Client: The target is a HAD family hydrolase from Streptomycetaceae.

Target sequence: MNRHPEPLLLIDLDHTLVERDGGADAWTPAFCTTHGLPADAAPTVFTLFRADPSPTGFTRIAAHYGLTHTGRALWDAHVAHEAARTHLLPGVPDALATLREAGWTIAVVTNGHTDIQRAKLARTGLLPAVDAVCVSEEAGARKPAPEIFHLAAARLGRTLTPADWMVGNNPATDICGAHATGLRSIWITPAPPPPLPPSHPAPTHTAPDTPAAAALLLATP

Starting minibinder: SALDDYKDFLRKIAKDVGADQDYDAENFRDREGLFFKGLKNMAKVLGVPESLVASVVEEVLDELLN

A model of the two together, with the target as the first chain:
């Protein structure tokens, strides 16, 4: 028996495998408390961060508020905080293990910062559960651009085929990217799925969560 | 100019609209949200009248989404 190629799954991280406690800005009150800033500084801290989410951006935050910490130190603490408020979605480890036992190769393809995304994967125990990780910052390309999907496969020594899959929750990046790359796709979305614009490419399937998507993939011949 | 600098700042923040589910156009428009309050604070820092923030936000969003 010689399968060629073996099944390949590209899968999103945020809102697909993991979830974050609170919203994108939920770290800012703790930041303000830690650094002795008034609570009403939180909007400015968040806005400055969004303009440049990096050690350099934190250097600017420190300068704005007269903090003595380096931008690198503030960034490292931020990365640790973001990872600490990240948790696995229900059933994810078992779903990934079942797919891999069935012969699937799995790569995470995620838009975000290398430090943050890799810290999330490490903290939640997902690193040993997948075969590769491709983060847009380190890759130099982001979803929906086809380049990042090809790079993810290349990390596994693979070339993408029309039989390969992208699974994710973001229609604009995951589903549009899969379509542009010639992949099949599963849109992770609550049932019933919200409508997509008429011009939006259709996913191959929808599923309410990753365990349901895994069941669809396992049923695929 | 101050206004041009503010628009450039907004473009940096808004570059991921549509690609980042946590920062869609509604987040920029919510006058009571933390994000919009930060935009007002930065307008003050950059010397842009606070009364212009909402209209400049709409201008930049229209530019990026259309």
């Amino acid at each position: 028996m010689n399968r060629h190629p073996e099944p390949l799954l590209l899968i999103d991280l945020d809102h697909t495998l993991v979830e974050r406690d609170g919203g994108a800005d939920a770290w800012t009150p703790a930041f303000c408390t830690t650094h002795g800033l008034p609570a009403d500084a939180a909007p400015t801290v968040f806005t400055l961060f969004r303009a440049d989410p990096s050690p350099t951006g934190f250097t600017r935050i420190a300068a704005h508020y007269g903090l003595t910490h380096t931008g690198r130190a503030l960034w490292d603490a931020h990365v640790a905080h973001e990872a600490a408020r990240t948790h696995l979605l229900p059933g994810v480890p078992d779903a990934l293990a079942t797919l891999r036992e069935a012969g699937w190769t799995i790569a995470v393809v995620t838009n975000g910062h290398t430090d943050i995304q890799r810290a999330k994967l490490a903290r939640t125990g997902l690193l040993p559960a997948v075969d590769a990780v491709c983060v847009s910052e380190e890759a130099g390309a982001r979803k929906p651009a086809p380049e990042i999907f090809h790079l993810a496969a290349a990390r596994l020594g693979r070339t993408l085929t029309p039989a390969d899959w992208m699974v994710g929750n973001n229609p604009a990046t995951d589903i549009c990217g899969a379509h542009a790359t010639g992949l099949r796709s599963i849109w992770i979305t609550p049932a019933p799925p919200p409508p997509l614009p008429p011009s939006h490419p259709a996913p191959t399937h929808t599923a309410p969560d990753t365990p349901a998507a895994a069941a669809l993939l396992l049923a695929t011949p | 100019s101050a206004l041009d600098d503010y628009k450039d700042f907004l473009r940096k923040i808004a570059k991921d609209v549509g690609a980042d589910q946590d920062y869609d156009a509604e987040n920029f428009r919510d006058r009571e949200g933390l994000f919009f309050k930060g935009l007002k604070n930065m307008a003050k820092v950059l010397g842009v009248p606070e009364s212009l923030v909402a209209s400049v936000v709409e201008e930049v969003l229209d530019e990026l989404l259309n």

Consultant: The structures and binding effects are all computed rather than measured, so they may be mistaken.

Client: What happens with tyrosine in place of the binder's Asn41, which hydrogen-bonds from helix 3 to the target's Thr44?

Consultant: That variant is expected to be a much weaker binder. It has no reliable modelled pose; perhaps the ring is too bulky for a spot where a small amide fits.

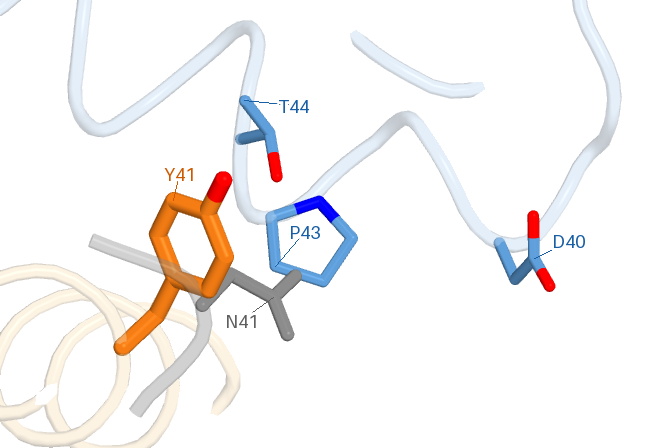
Tyrosine (orange) in place of Asn41 (gray), with the target's Asp40, Pro43 and Thr44 (blue). The close-ups each come from a single predicted structure, whose polar contacts are dashed; the text goes by what most predictions agree on, which may be fewer bonds.

Client: How about methionine in place of Lys37 and glutamine in place of Gly38? In helix 3, the lysine rests on target Pro43, while the glycine grazes Pro43, Thr44 and Thr47.

Consultant: A much weaker binder is expected, with uncertain placement. Glutamine may crowd a close approach that glycine allows, though either edit could be responsible.

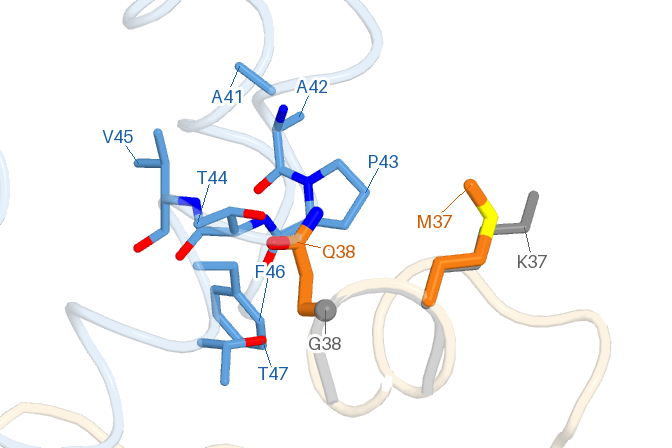
Methionine in place of Lys37 and glutamine in place of Gly38, overlaid on the earlier pose near target Pro43, Thr44 and Thr47.

Client: And leucine in place of Ala19, with histidine in place of Asp22? Ala19, in helix 1, has no steady partner; the loop's Asp22 salt-bridges target Arg20 and touches Ala24.

Consultant: This is expected to be a weaker binder. Its contacts are unresolved, but losing the negative charge beside the target's Arg20 is a plausible cost.

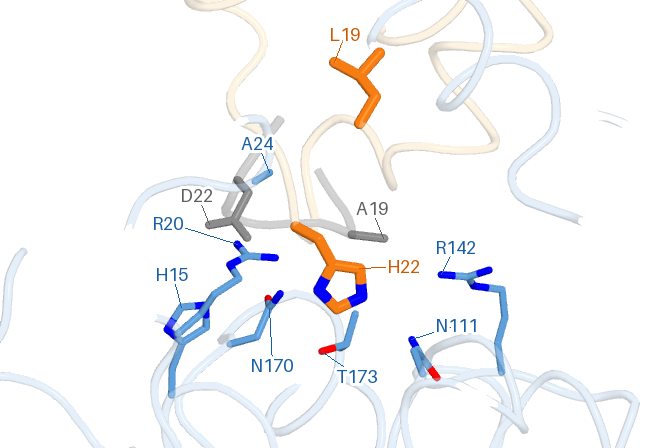
Leucine in place of Ala19 and histidine in place of Asp22, overlaid on the earlier pose near target Arg20, Ala24 and Asn170.

Client: What about glutamate in place of that Asp22, plus isoleucine in place of Phe9, which lies against target Thr47 and Ala51 from helix 1?

Consultant: Expect a much weaker binder, without a dependable pose. The charge survives, so the loss may reflect glutamate's extra length, the missing aromatic surface, or both.

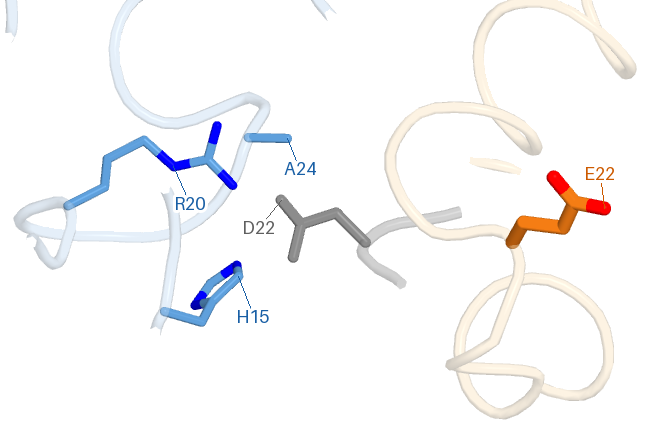
Glutamate in place of Asp22, overlaid on the earlier pose near target His15, Arg20 and Ala24.

Client: Suppose the loop has asparagine in place of Gln21 and methionine in place of Tyr23. Gln21 brushes target His15, Asn169 and Asn170; Tyr23 leans on target Arg50.

Consultant: It is expected to be about as strong a binder, so the starting sequence remains the working design. Asn21 meets the target's His15 and hydrogen-bonds to its Asn170. Met23 still lies against target Arg50, suggesting that a flexible nonpolar chain can stand in for the ring.

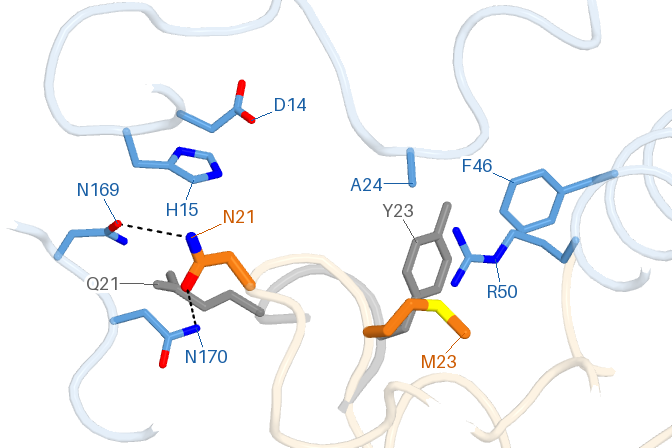
Asparagine in place of Gln21 and methionine in place of Tyr23, with target His15, Arg50 and Asn170.

Client: What of tyrosine in place of Asp22 and tryptophan in place of Tyr23, the partners of target Arg20 and Arg50 respectively?

Consultant: The pair is expected to make a weaker binder, and its position is unclear. Tyrosine cannot replace the salt bridge, and two enlarged side chains may crowd the loop.

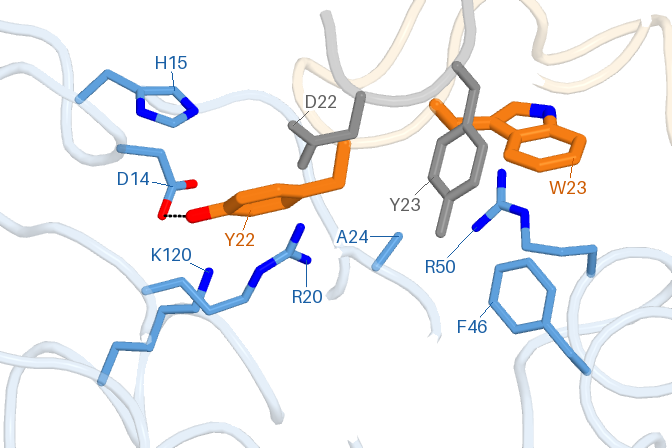
Tyrosine in place of Asp22 and tryptophan in place of Tyr23, with target Arg20, Phe46 and Arg50.

Client: The loop's Asp20 forms a salt bridge with target Arg50. How does glutamate in place of Asp20 fare, alongside serine in place of the lightly engaged Gln21?

Consultant: A weaker binder is the expectation, with no trustworthy contacts to inspect. The bridge may depend on aspartate's shorter reach, or serine may be too short for its neighbours.

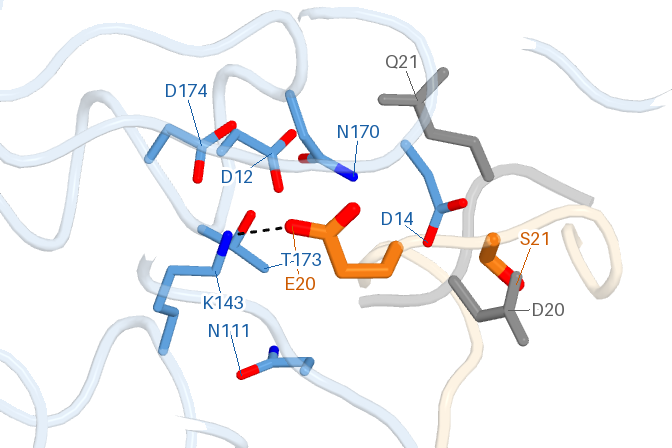
Glutamate in place of Asp20 and serine in place of Gln21, with target Asp14, Lys143 and Asn170.

Client: And arginine in place of Leu39, which just reaches target Thr47 from helix 3?

Consultant: That edit alone is expected to give a much weaker binder. No clear pose emerges, and so light a contact hardly explains the loss. The charge might disturb the binder's own helix packing.

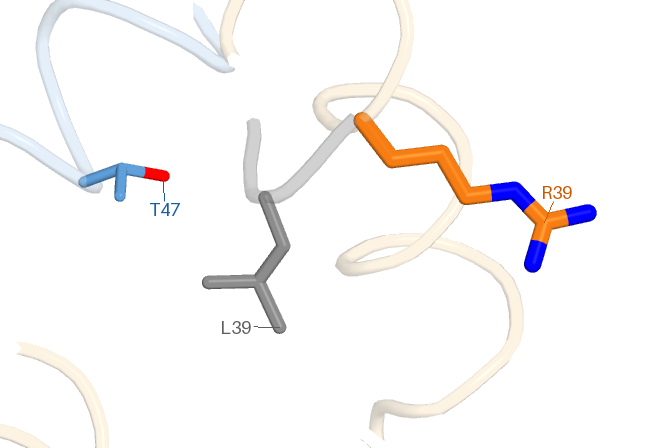
Arginine in place of Leu39, overlaid on the earlier pose near target Thr47.

Client: Take leucine in place of Ala19 with lysine in place of Ala54, in helix 4. Neither alanine consistently touches the target.

Consultant: This variant is expected to be a much weaker binder, with uncertain placement. The contacts don't explain it. Both variants containing Leu19 lose ground, but neither isolates it.

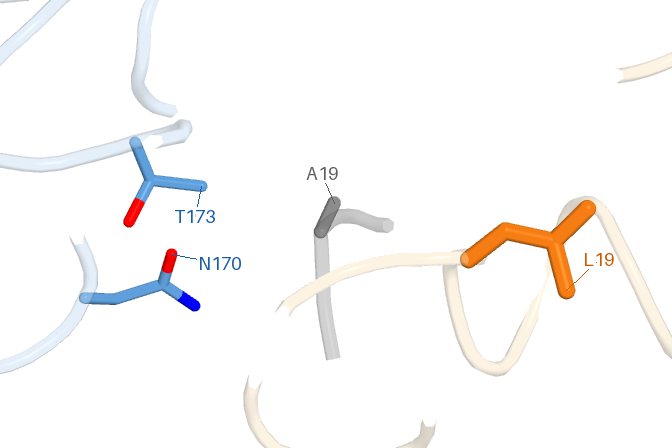
Leucine in place of Ala19, overlaid on the earlier pose near target Asn170 and Thr173.

Client: What does asparagine in place of Gln21 do alone, where glutamine skims target His15, Asn169 and Asn170?

Consultant: Neither a stronger nor a weaker binder is expected, and the working design stays. Asn21 sits against that histidine and hydrogen-bonds to both target asparagines. Those bonds may only repay the cost of displacing water.

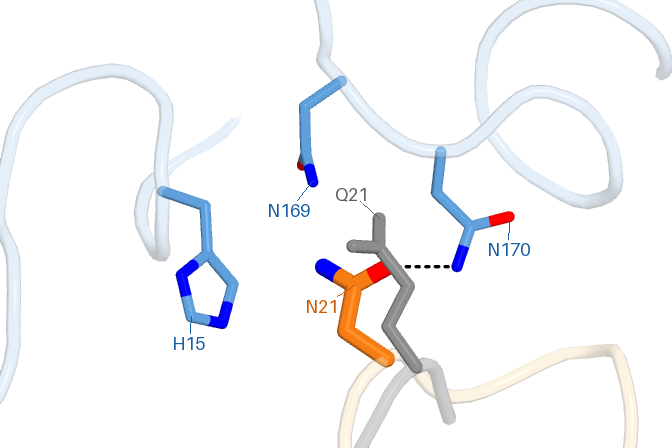
Asparagine in place of Gln21, with target His15, Asn169 and Asn170.

Client: Consider isoleucine in place of that Gln21 and arginine in place of Leu34. From helix 3, Leu34 nestles against target Asp25, Ala42, Pro43 and Phe46.

Consultant: The result is expected to be a much weaker binder, lacking a settled pose. Arginine probably suits that largely nonpolar patch poorly despite the nearby aspartate, though losing the amide at position 21 could contribute.

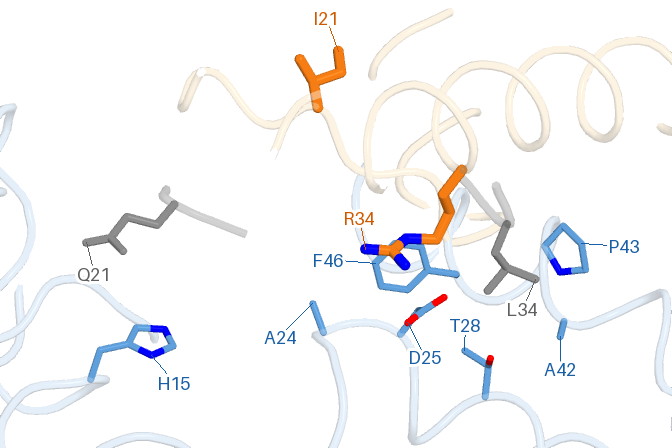
Isoleucine in place of Gln21 and arginine in place of Leu34, overlaid on the earlier pose near target His15, Asp25 and Phe46.

Client: How about isoleucine in place of Leu34, on that same patch, and methionine in place of Leu46, a helix 3 residue without steady target contact?

Consultant: This is expected to be a much stronger binder, and it becomes the working design. Ile34 keeps target Asp25, Pro43 and Phe46 but leaves Ala42; Met46 gains no partner. The binder's Phe9 now reaches target Leu48 and its Ile13 reaches target Thr47, although its Lys15 nears the like-charged target Arg50. The helices may seat more snugly, through either edit or both.

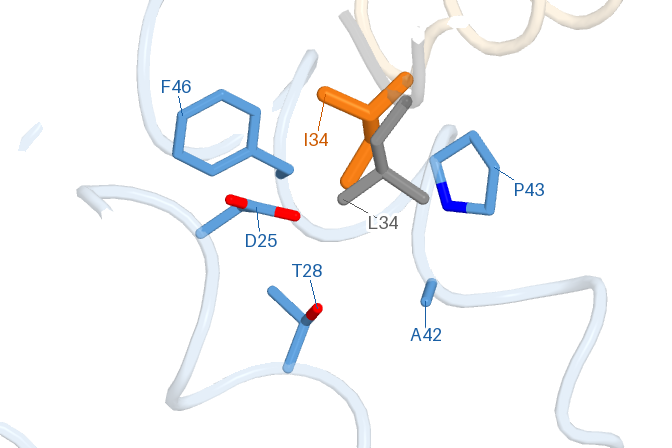
Isoleucine in place of Leu34, with target Asp25, Ala42, Pro43 and Phe46.

Client: What about lysine in place of Ile13 and leucine in place of Val45? Ile13, in helix 1, touches target Thr47, Arg50 and Ala51; Val45, in helix 3, meets target His64.

Consultant: Expect a much weaker binder than the working design, with no reliable pose. Lysine would bring positive charge beside the target's Arg50, a likely penalty, though the larger leucine may also matter.

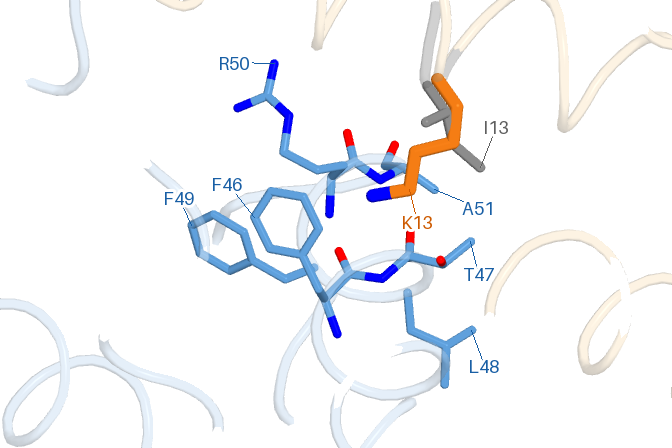
Lysine in place of Ile13, overlaid on the earlier pose near target Thr47, Arg50 and Ala51.

Client: And leucine in place of Gly18, in helix 1, with isoleucine in place of Val57, in helix 4? Neither original residue has a lasting target contact.

Consultant: A stronger binder is expected, so both join the working design. Neither new residue engages the target steadily, so they may act by firming up the fold. Elsewhere, binder Val17 touches target Arg50, Asp20 salt-bridges it and Lys15 no longer sits close, though Tyr23 loses a hydrogen bond to it. Binder Asp22 trades contact with target Ala24 for a hydrogen bond to target His15.

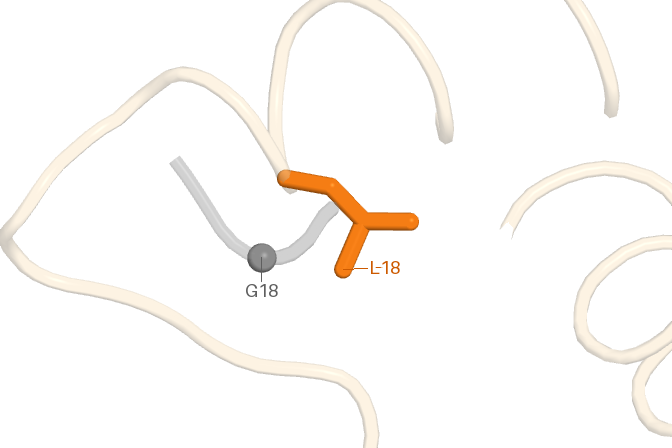
Leucine in place of Gly18, with the earlier binder overlaid on the new pose and no target residue close enough to draw.

Client: Suppose we take asparagine in place of Tyr23 and threonine in place of Ile34. Tyr23 now touches target Ala24 and Phe46; Ile34 touches target Asp25, Pro43 and Phe46.

Consultant: That variant is expected to be a weaker binder. Thr34 keeps those partners and adds a hydrogen bond to Asp25, but Asn23 only grazes target Ala24 and Arg50. Binder Lys12 and Gln21 also lose their packing against target Ala51 and His15, respectively. Reduced nonpolar cover around the target's Phe46 may outweigh the new bond.

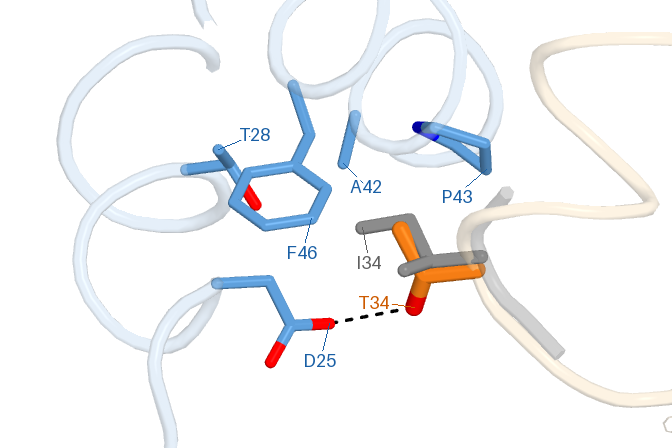
Threonine in place of Ile34, with target Asp25, Pro43 and Phe46.

Client: What happens with valine in place of Ile13, which lies against target Thr47, Arg50 and Ala51?

Consultant: It is expected to be a stronger binder, and the edit is kept. Val13 retains target Thr47 and Ala51 but releases Arg50, against which the binder's Asp16 now packs and forms a backbone hydrogen bond. The smaller side chain probably lets helix 1 settle closer.

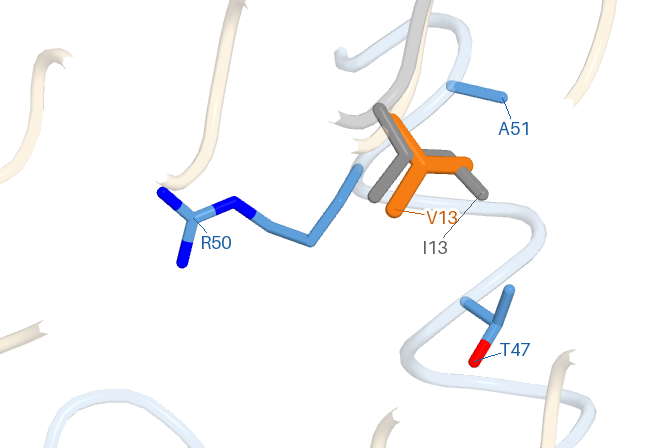
Valine in place of Ile13, with target Thr47, Arg50 and Ala51.

Client: Which design comes out best overall?

Consultant: That one, carrying Val13, Leu18, Ile34, Met46 and Ile57. It is expected to be a much stronger binder than the start, and its interface is modelled with confidence.

Final sequence: SALDDYKDFLRKVAKDVLADQDYDAENFRDREGIFFKGLKNMAKVMGVPESLVASVIEEVLDELLN

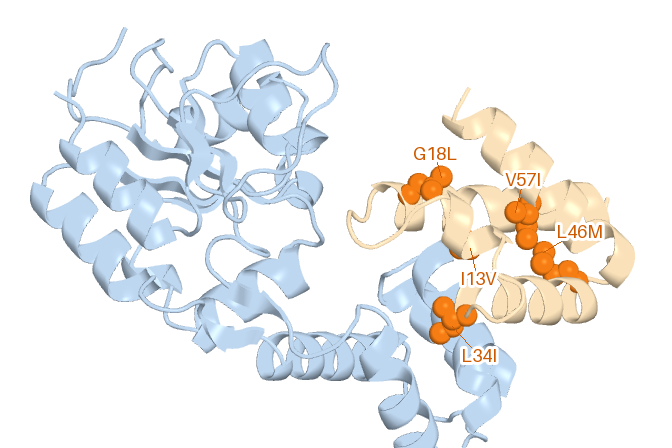
The final complex, with the target pale blue, the binder pale orange and side chains that differ from the start as orange spheres.

Client: So what does this target want from a binder?

Consultant: The predictions favor closely fitted nonpolar side chains along the target helix from Pro43 to Ala51: the binder's Phe9, a compact Val13, Ile34, Phe35, Leu39 and Met42. They also favor aspartates at binder positions 16 and 20 for target Arg50 and at 22 for target Arg20, plus a small amide at 41 for target Thr44. Binder position 21 accepts either amide, and 23 appears to suit tyrosine or methionine.

They argue against positive charge at binder positions 13, 34 and 39, bulk at 38 and 41, longer acids in the loop, and small polar residues at 23 and 34, although most of those warnings rest on paired edits. Extra hydrogen bonds alone promise little, while residues outside the interface may matter by shaping the fold.